Client: What is the starting design, and how does it sit? The target is thymidylate synthase from Aurantiacibacter, possibly just one domain of it.

Target sequence: MQIDDDTRISKTENFVETVVDDEVVLLHIVNGQFYSLKDTGRAAWEMLEANPRFGDLVAAMREAYDVDEAVCRAELQTLMGELSERTLVEVG

Starting antibody Fv: VH: QVQLQESGPGLVKPSETLSLTCSVSGGSIGGHHWTWIRQPPGKGLEWVGYIFSSEYTSYNPSLKSRITISVAPSKNHFSLELTSMTAADTAVYYCARIDFKFRAGFYYWGQGTLVTVSS VL: DIVMTQSPVSLPVTPGEPASISCNSSQSPGPFIRDNILDWYLQKPGQSPKLMIYLDSKRLFGVPDRFSGSGSGTDFTLKISRVEAEDVGVYYCMQSYEGIDTFGPGTRVDIK

Backbone model:
């Protein structure tokens, strides 16, 4: 999935979440499927509400992790695609 | 706490439909994964399927065409119907539920009921 | 379809010795979202199965700390550091993926 910096990403209302130790666990409230996020995937998920513009999310993650920009963008695009496929986010 | 108990016939004739009920006490039937799991004598566990939020069903692909799982909210029950029974369907049938706190973990189990397919 | 395997099929143990049970899944996790969640169950003789480990490695409250779960990719392990007589039974792994739950074939642990 290709996402421009000006693209906005928002969480849907299709889930409830809880924290178990180092993981965020999501329950999809329509189909009952479970998903888990930890490490950088969890960090991005937790930063998303404050950084709904993709370019801002990239900047926030790079500040937290000191990672190459091209790598950060590619990984975040993959993650947003995974979340969008599961209807956990909406890519604007 | 939440308790689950299976009920239904112990004997079913070949080609007939199995109908089992799981009674739920100590909790509401709403909003959970109400699940059936079976175990042929001397063999391993096999997931049959669930109904989530009284509406969304997910079934074992190998049994899918024969399964119906449903909820009777007014009775606080959920049910399994399995059509076209054969000797391969002889098993202990368990009802079970996931606890959201334990994620994909079947924390609550019934005691199991043996269903034998015999003429 | 997910294929789950377990080894060994049967594991005779002496009390006080360690035991290790392997589980392998044909389904790889995604790079970020883990939707192939793995649990471990113990079925003692004549009883319903009981949840022991969830989310690959997390012990359910009341499960002794001699039990530990670990995993990487498609390979998962349940270890018992010092087997006790009460640990006898059949151990099953189970994986949830895309709304389908799949049990492994089971590993029988017995006292020899």
């Amino acid at each position: 999935m290709q996402i421009d910096d000006d693209t906005r990403i928002s969480k849907t209302e299709n889930f409830v979440e809880t924290v178990v130790d180092d993981e965020v666990v999501l329950l999809h409230i329509v189909n009952g499927q479970f998903y888990s996020l930890k490490d950088t995937g969890r960090a991005a998920w937790e930063m998303l509400e404050a950084n709904p513009r993709f370019g801002d999310l990239v900047a926030a993650m790079r500040e937290a992790y000191d990672v190459d920009e091209a790598v950060c963008r590619a990984e975040l695009q993959t993650l947003m695609g995974e979340l969008s496929e599961r209807t956990l986010v909406e890519v604007g | 706490q939440v308790q689950l108990q299976e009920s239904g016939p112990g004997l079913v004739k070949p080609s007939e439909t199995l109908s089992l009920t799981c009674s739920v006490s100590g909790g509401s039937i709403g909003g959970h994964h109400w699940t059936w799991i079976r175990q042929p004598p001397g063999k391993g566990l096999e997931w049959v399927g669930y109904i989530f939020s009284s509406e969304y069903t997910s079934y074992n692909p190998s049994l899918k065409s024969r399964i119906t799982i449903s909820v009777a909210p007014s009775k606080n029950h959920f049910s399994l119907e399995l059509t076209s029974m054969t000797a391969a369907d002889t098993a202990v049938y368990y009802c079970a539920r996931i606890d959201f706190k334990f994620r994909a973990g079947f924390y609550y189990w019934g005691q199991g009921t043996l269903v034998t397919v015999s003429s | 379809d997910i294929v789950m395997t377990q080894s060994p099929v049967s594991l005779p143990v002496t009390p006080g010795e360690p035991a290790s049970i392997s589980c392998n899944s044909s389904q790889s996790p995604g790079p970020f979202i883990r939707d192939n969640i793995l649990d471990w169950y113990l079925q003692k003789p004549g009883q319903s199965p009981k949840l022991m480990i969830y989310l690959d490695s997390k012990r359910l409250f009341g499960v002794p700390d001699r039990f530990s779960g670990s995993g990487s990719g498609t390979d998962f392990t349940l270890k018992i550091s010092r087997v006790e007589a009460e640990d006898v039974g059949v151990y099953y792994c189970m994986q949830s993926y895309e709304g389908i739950d799949t049990f492994g074939p089971g590993t029988r642990v017995d006292i020899k």

Consultant: All structures and binding changes here are computed, not measured. Numbering is sequential along each chain. Heavy-chain CDR-H2 and CDR-H3 cover the target's strands and the I29 to N31 loop. Light-chain CDR-L1 lies against the helix spanning target E75 to R86, and CDR-L2 meets the acidic stretch D21 to E23.

Client: What does light-chain G99->E do in CDR-L3?

Consultant: Predicted affinity falls. Glycine only grazes target Q33, while glutamate hydrogen-bonds to and rests against target N31, and its backbone bonds to Q33. Those additions don't explain the loss, though the negative charge may be costly.

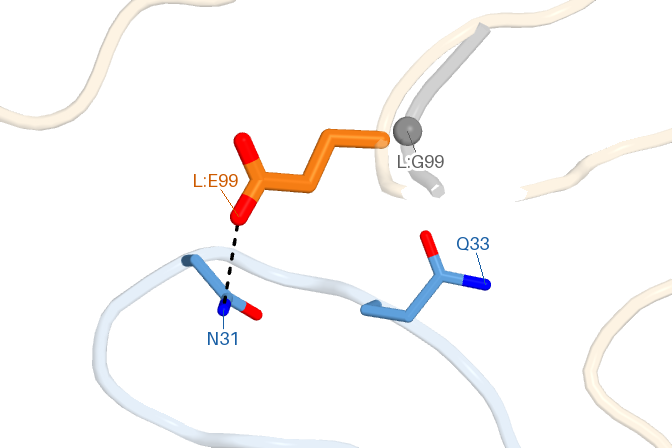
Light-chain G99->E by target N31 and Q33, with the old side chain gray, the new one orange and target residues blue. Each close-up shows one of several predicted models, with close polar atoms joined by dashes; the text counts only contacts that most of the models share.

Client: And light-chain G99->Q?

Consultant: This candidate ranks about level with the parent. Glutamine lies against target N31 and Q33, again with a backbone bond to Q33. It is similar in size to glutamate, which suggests that charge, more than bulk, is the difficulty there.

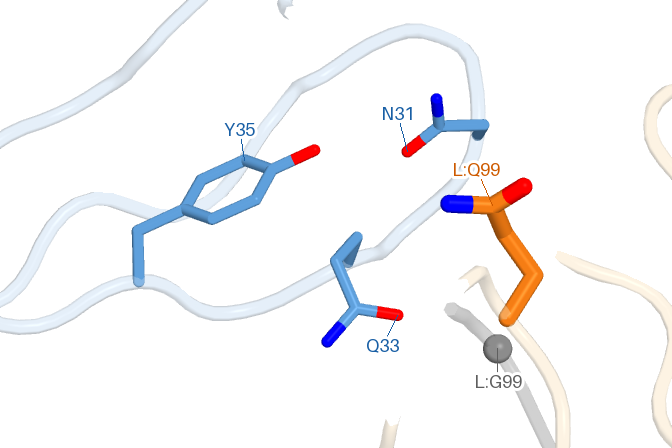
Light-chain G99->Q with target N31, Q33 and Y35.

Client: What about heavy-chain S53->N in CDR-H2?

Consultant: Computed binding is essentially unchanged. Both small polar residues merely brush target I29, so the position seems peripheral.

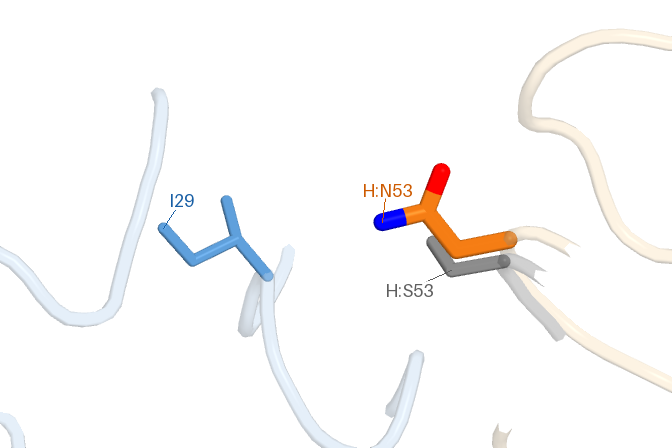
Heavy-chain S53->N beside target I29.

Client: How does light-chain R34->M fare in CDR-L1?

Consultant: It is predicted to bind worse. Arginine forms a salt bridge with target E23 and pairs backbone to backbone with target S36. Methionine loses both, settling against target Y35, L37, L83 and R86. Its greasy side chain may pull the loop out of register.

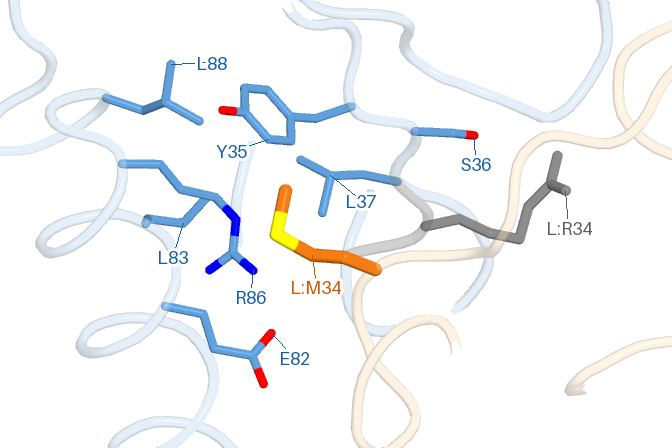
Light-chain R34->M with target Y35, S36, L37, E82, L83 and R86.

Client: And heavy-chain Y56->M in CDR-H2?

Consultant: Predicted affinity holds steady. Methionine leans on target N31 as tyrosine does, so that contact apparently needs no ring.

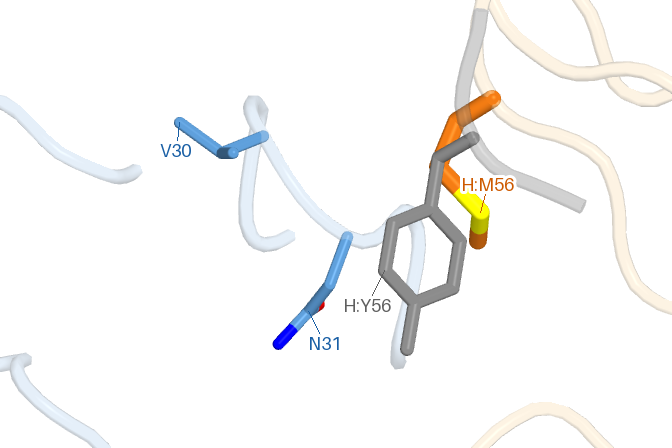
Heavy-chain Y56->M near target V30 and N31.

Client: What happens with heavy-chain F100->I in CDR-H3?

Consultant: The ranking hardly moves. Phenylalanine spans target V16, T18, L27 and F34, whereas isoleucine keeps only L27. The contacts don't explain why that costs so little.

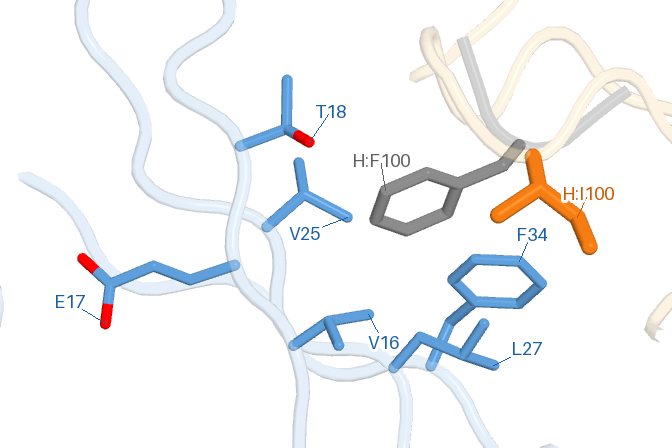
Heavy-chain F100->I among target V16, T18, L27 and F34.

Client: What about light-chain I33->Q in CDR-L1?

Consultant: Predicted affinity falls sharply. Isoleucine nestles among target Y35, E82, L83 and R86, with a backbone hydrogen bond to E82. Glutamine gives all that up and only skims target S36, K38 and D39, while light-chain F32 shifts toward target T40 and G41. A polar amide probably cannot anchor the loop in this largely hydrophobic niche.

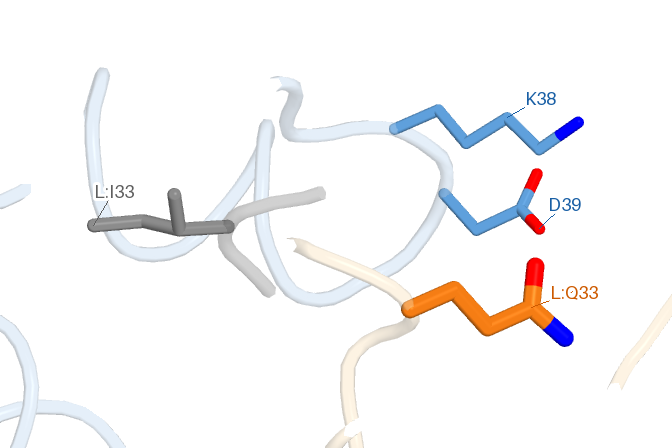
Light-chain I33->Q near target K38 and D39, with the old binder laid onto the new pose.

Client: And heavy-chain F52->G in CDR-H2?

Consultant: The substitution is computed to be unfavorable. The ring covers target L27 and I29 through G32, while glycine makes no lasting contact. Heavy-chain H33 also loses its hydrogen bond to target G32. Neighbors pick up other contacts, evidently too little to replace the ring.

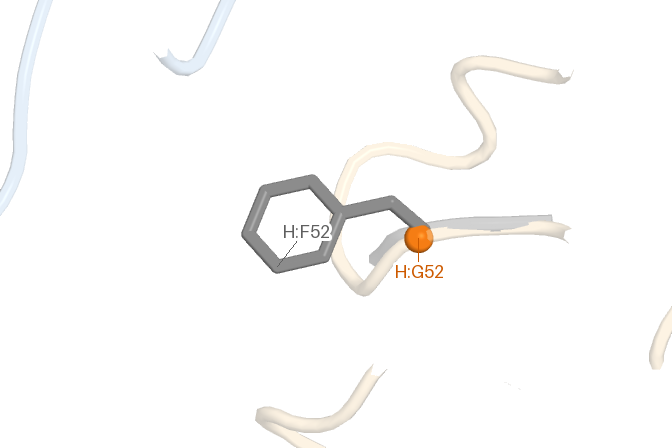
Heavy-chain F52->G, with the old binder laid onto the new pose.

Client: What does light-chain D35->K do in CDR-L1?

Consultant: Computed binding goes down. Aspartate forms a salt bridge with target R86. Lysine still touches target Y35 and bridges to target E82 instead, but puts its positive charge beside R86. That repulsion, and light-chain P31 and F32 no longer lying against E82, may outweigh the new pairing.

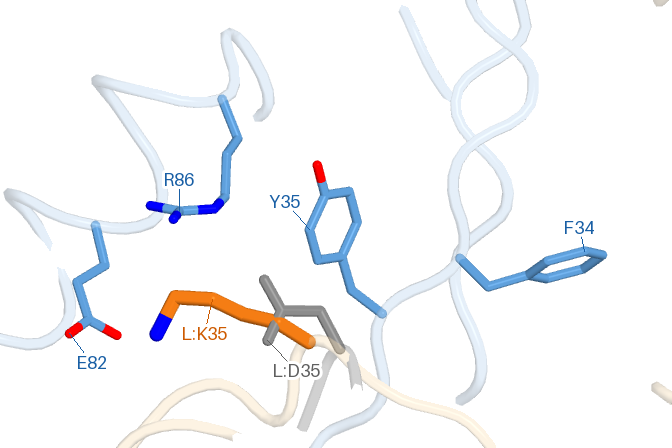
Light-chain D35->K with target F34, Y35, E82 and R86.

Client: What about light-chain Y54->V in the framework?

Consultant: It ranks much like the parent. Tyrosine just reaches target V20 and valine has no stable contact, so little seems to be at stake.

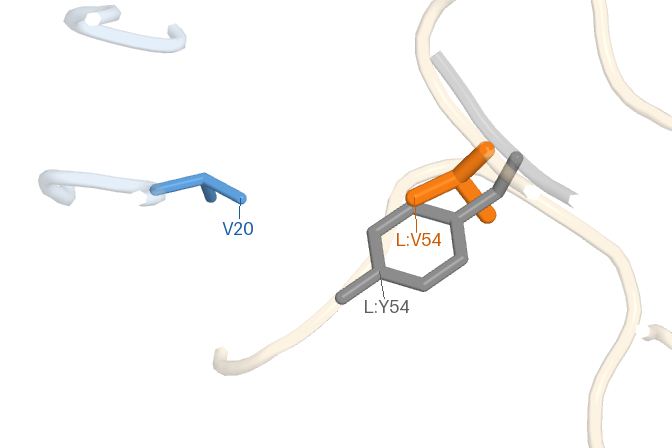
Light-chain Y54->V near target V20.

Client: And light-chain I33->L in CDR-L1?

Consultant: Predicted affinity rises, and this candidate becomes the parent. Leucine keeps isoleucine's contacts with target Y35, E82, L83 and R86, including the backbone bond, and also reaches target L37. Branching farther from the backbone probably lets it fill the niche more fully while staying hydrophobic.

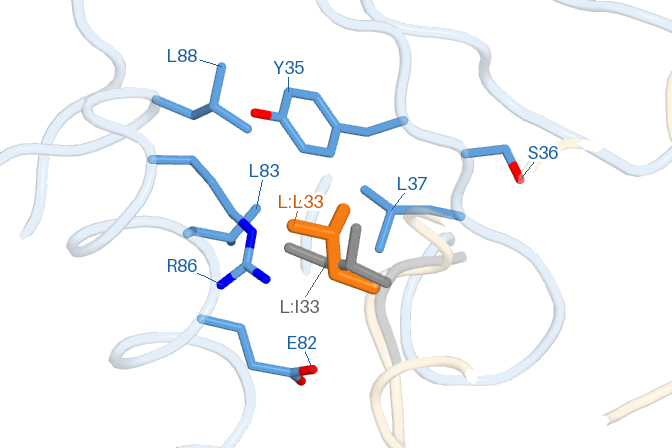
Light-chain I33->L with target Y35, L37, E82, L83 and R86.

Client: How does light-chain R34->K fare?

Consultant: It is predicted to bind better, so the parent now carries both light-chain L33 and K34. Lysine keeps the backbone pairing with target S36 but drops arginine's additional hydrogen bond to S36 and its salt bridge with target E23. Light-chain I37 gains contact with target F34. The contacts don't fully explain the gain, but since methionine loses the backbone pairing, that may matter more than the salt bridge.

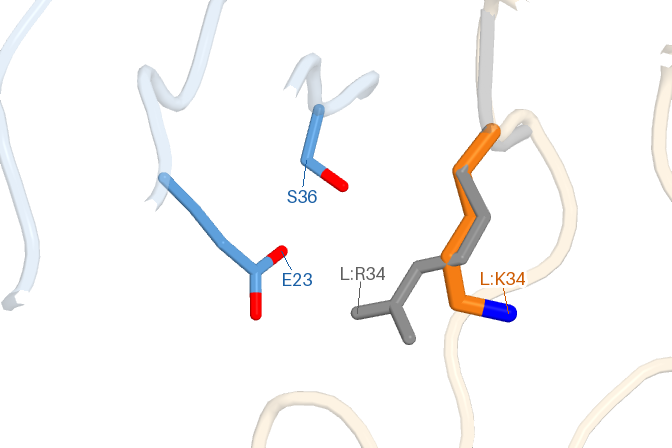
Light-chain R34->K with target E23 and S36.

Client: What about light-chain K58->R in CDR-L2?

Consultant: This one ranks lower. Lysine rests against target V20 and D21 and forms salt bridges with D22 and E23. Arginine adds a bridge to D21 but leaves V20. Perhaps that nonpolar contact is worth more than another exposed charge pair.

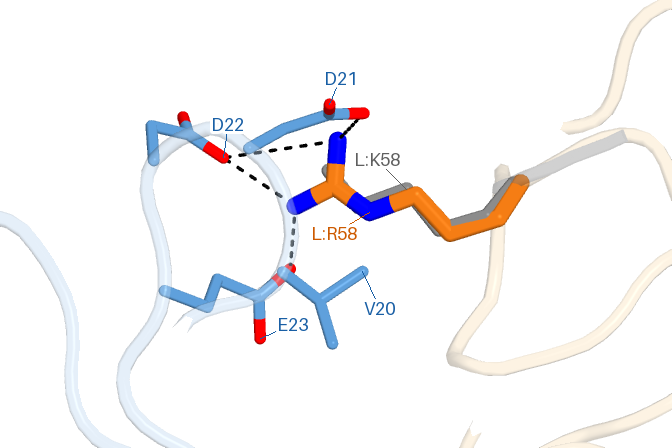
Light-chain K58->R with target V20, D21, D22 and E23.

Client: And heavy-chain Y56->F?

Consultant: Computed binding stays about the same. Phenylalanine keeps the contact with target N31, so the hydroxyl appears dispensable, as methionine also suggests.

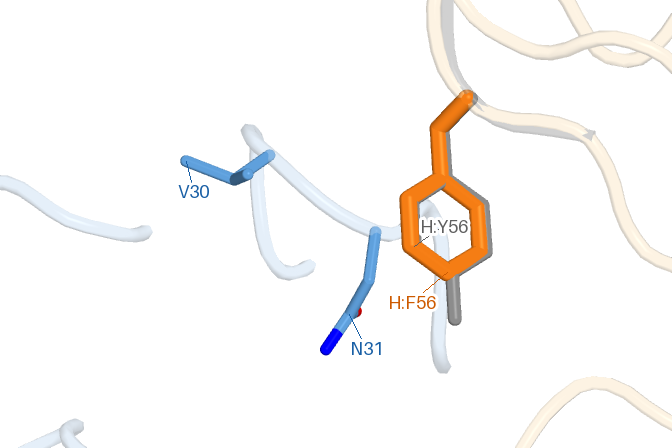
Heavy-chain Y56->F near target V30 and N31.

Client: What does light-chain G99->E do on the present parent?

Consultant: It is again computed to be unfavorable. Glutamate now just rests on target Q33, which glycine grazes, and makes no hydrogen bond. An unpaired charge at the interface could account for both glutamate results.

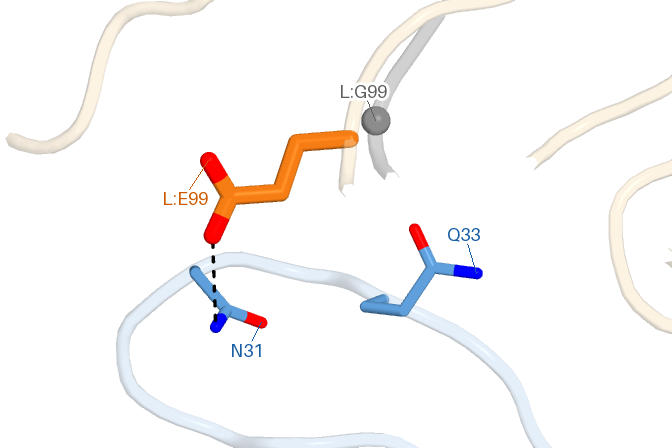
Light-chain G99->E on the updated parent, with target N31 and Q33.

Client: Which design comes out best overall?

Consultant: The one carrying light-chain I33->L and R34->K. It ranks far higher than the start, and its interface is predicted with confidence.

Final sequence: VH: QVQLQESGPGLVKPSETLSLTCSVSGGSIGGHHWTWIRQPPGKGLEWVGYIFSSEYTSYNPSLKSRITISVAPSKNHFSLELTSMTAADTAVYYCARIDFKFRAGFYYWGQGTLVTVSS VL: DIVMTQSPVSLPVTPGEPASISCNSSQSPGPFLKDNILDWYLQKPGQSPKLMIYLDSKRLFGVPDRFSGSGSGTDFTLKISRVEAEDVGVYYCMQSYEGIDTFGPGTRVDIK

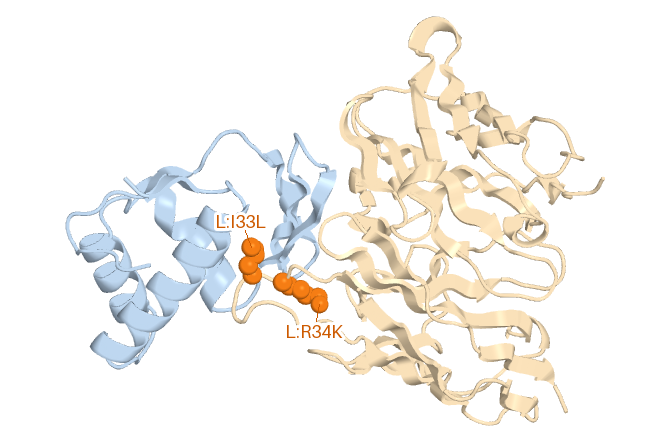
The final complex, with the target pale blue, the binder pale orange and the changed side chains as orange spheres.

Client: So what does this target want from a binder?

Consultant: The predictions favor a hydrophobic anchor at light-chain 33, with leucine the best tried, between target Y35, L37 and the helix. Beside it they favor lysine at 34, its backbone paired with target S36, and aspartate at 35 facing target R86. Light-chain 58 suits lysine against the acidic stretch, and heavy-chain 52 a large hydrophobic side chain over target L27 to G32. Heavy-chain 53, 56 and 100 and light-chain 54 tolerate the substitutions tried.

The predictions argue against stripping the ring from heavy-chain 52 and, in the light chain, against glutamine at 33, methionine at 34, lysine at 35, arginine at 58 and glutamate at 99.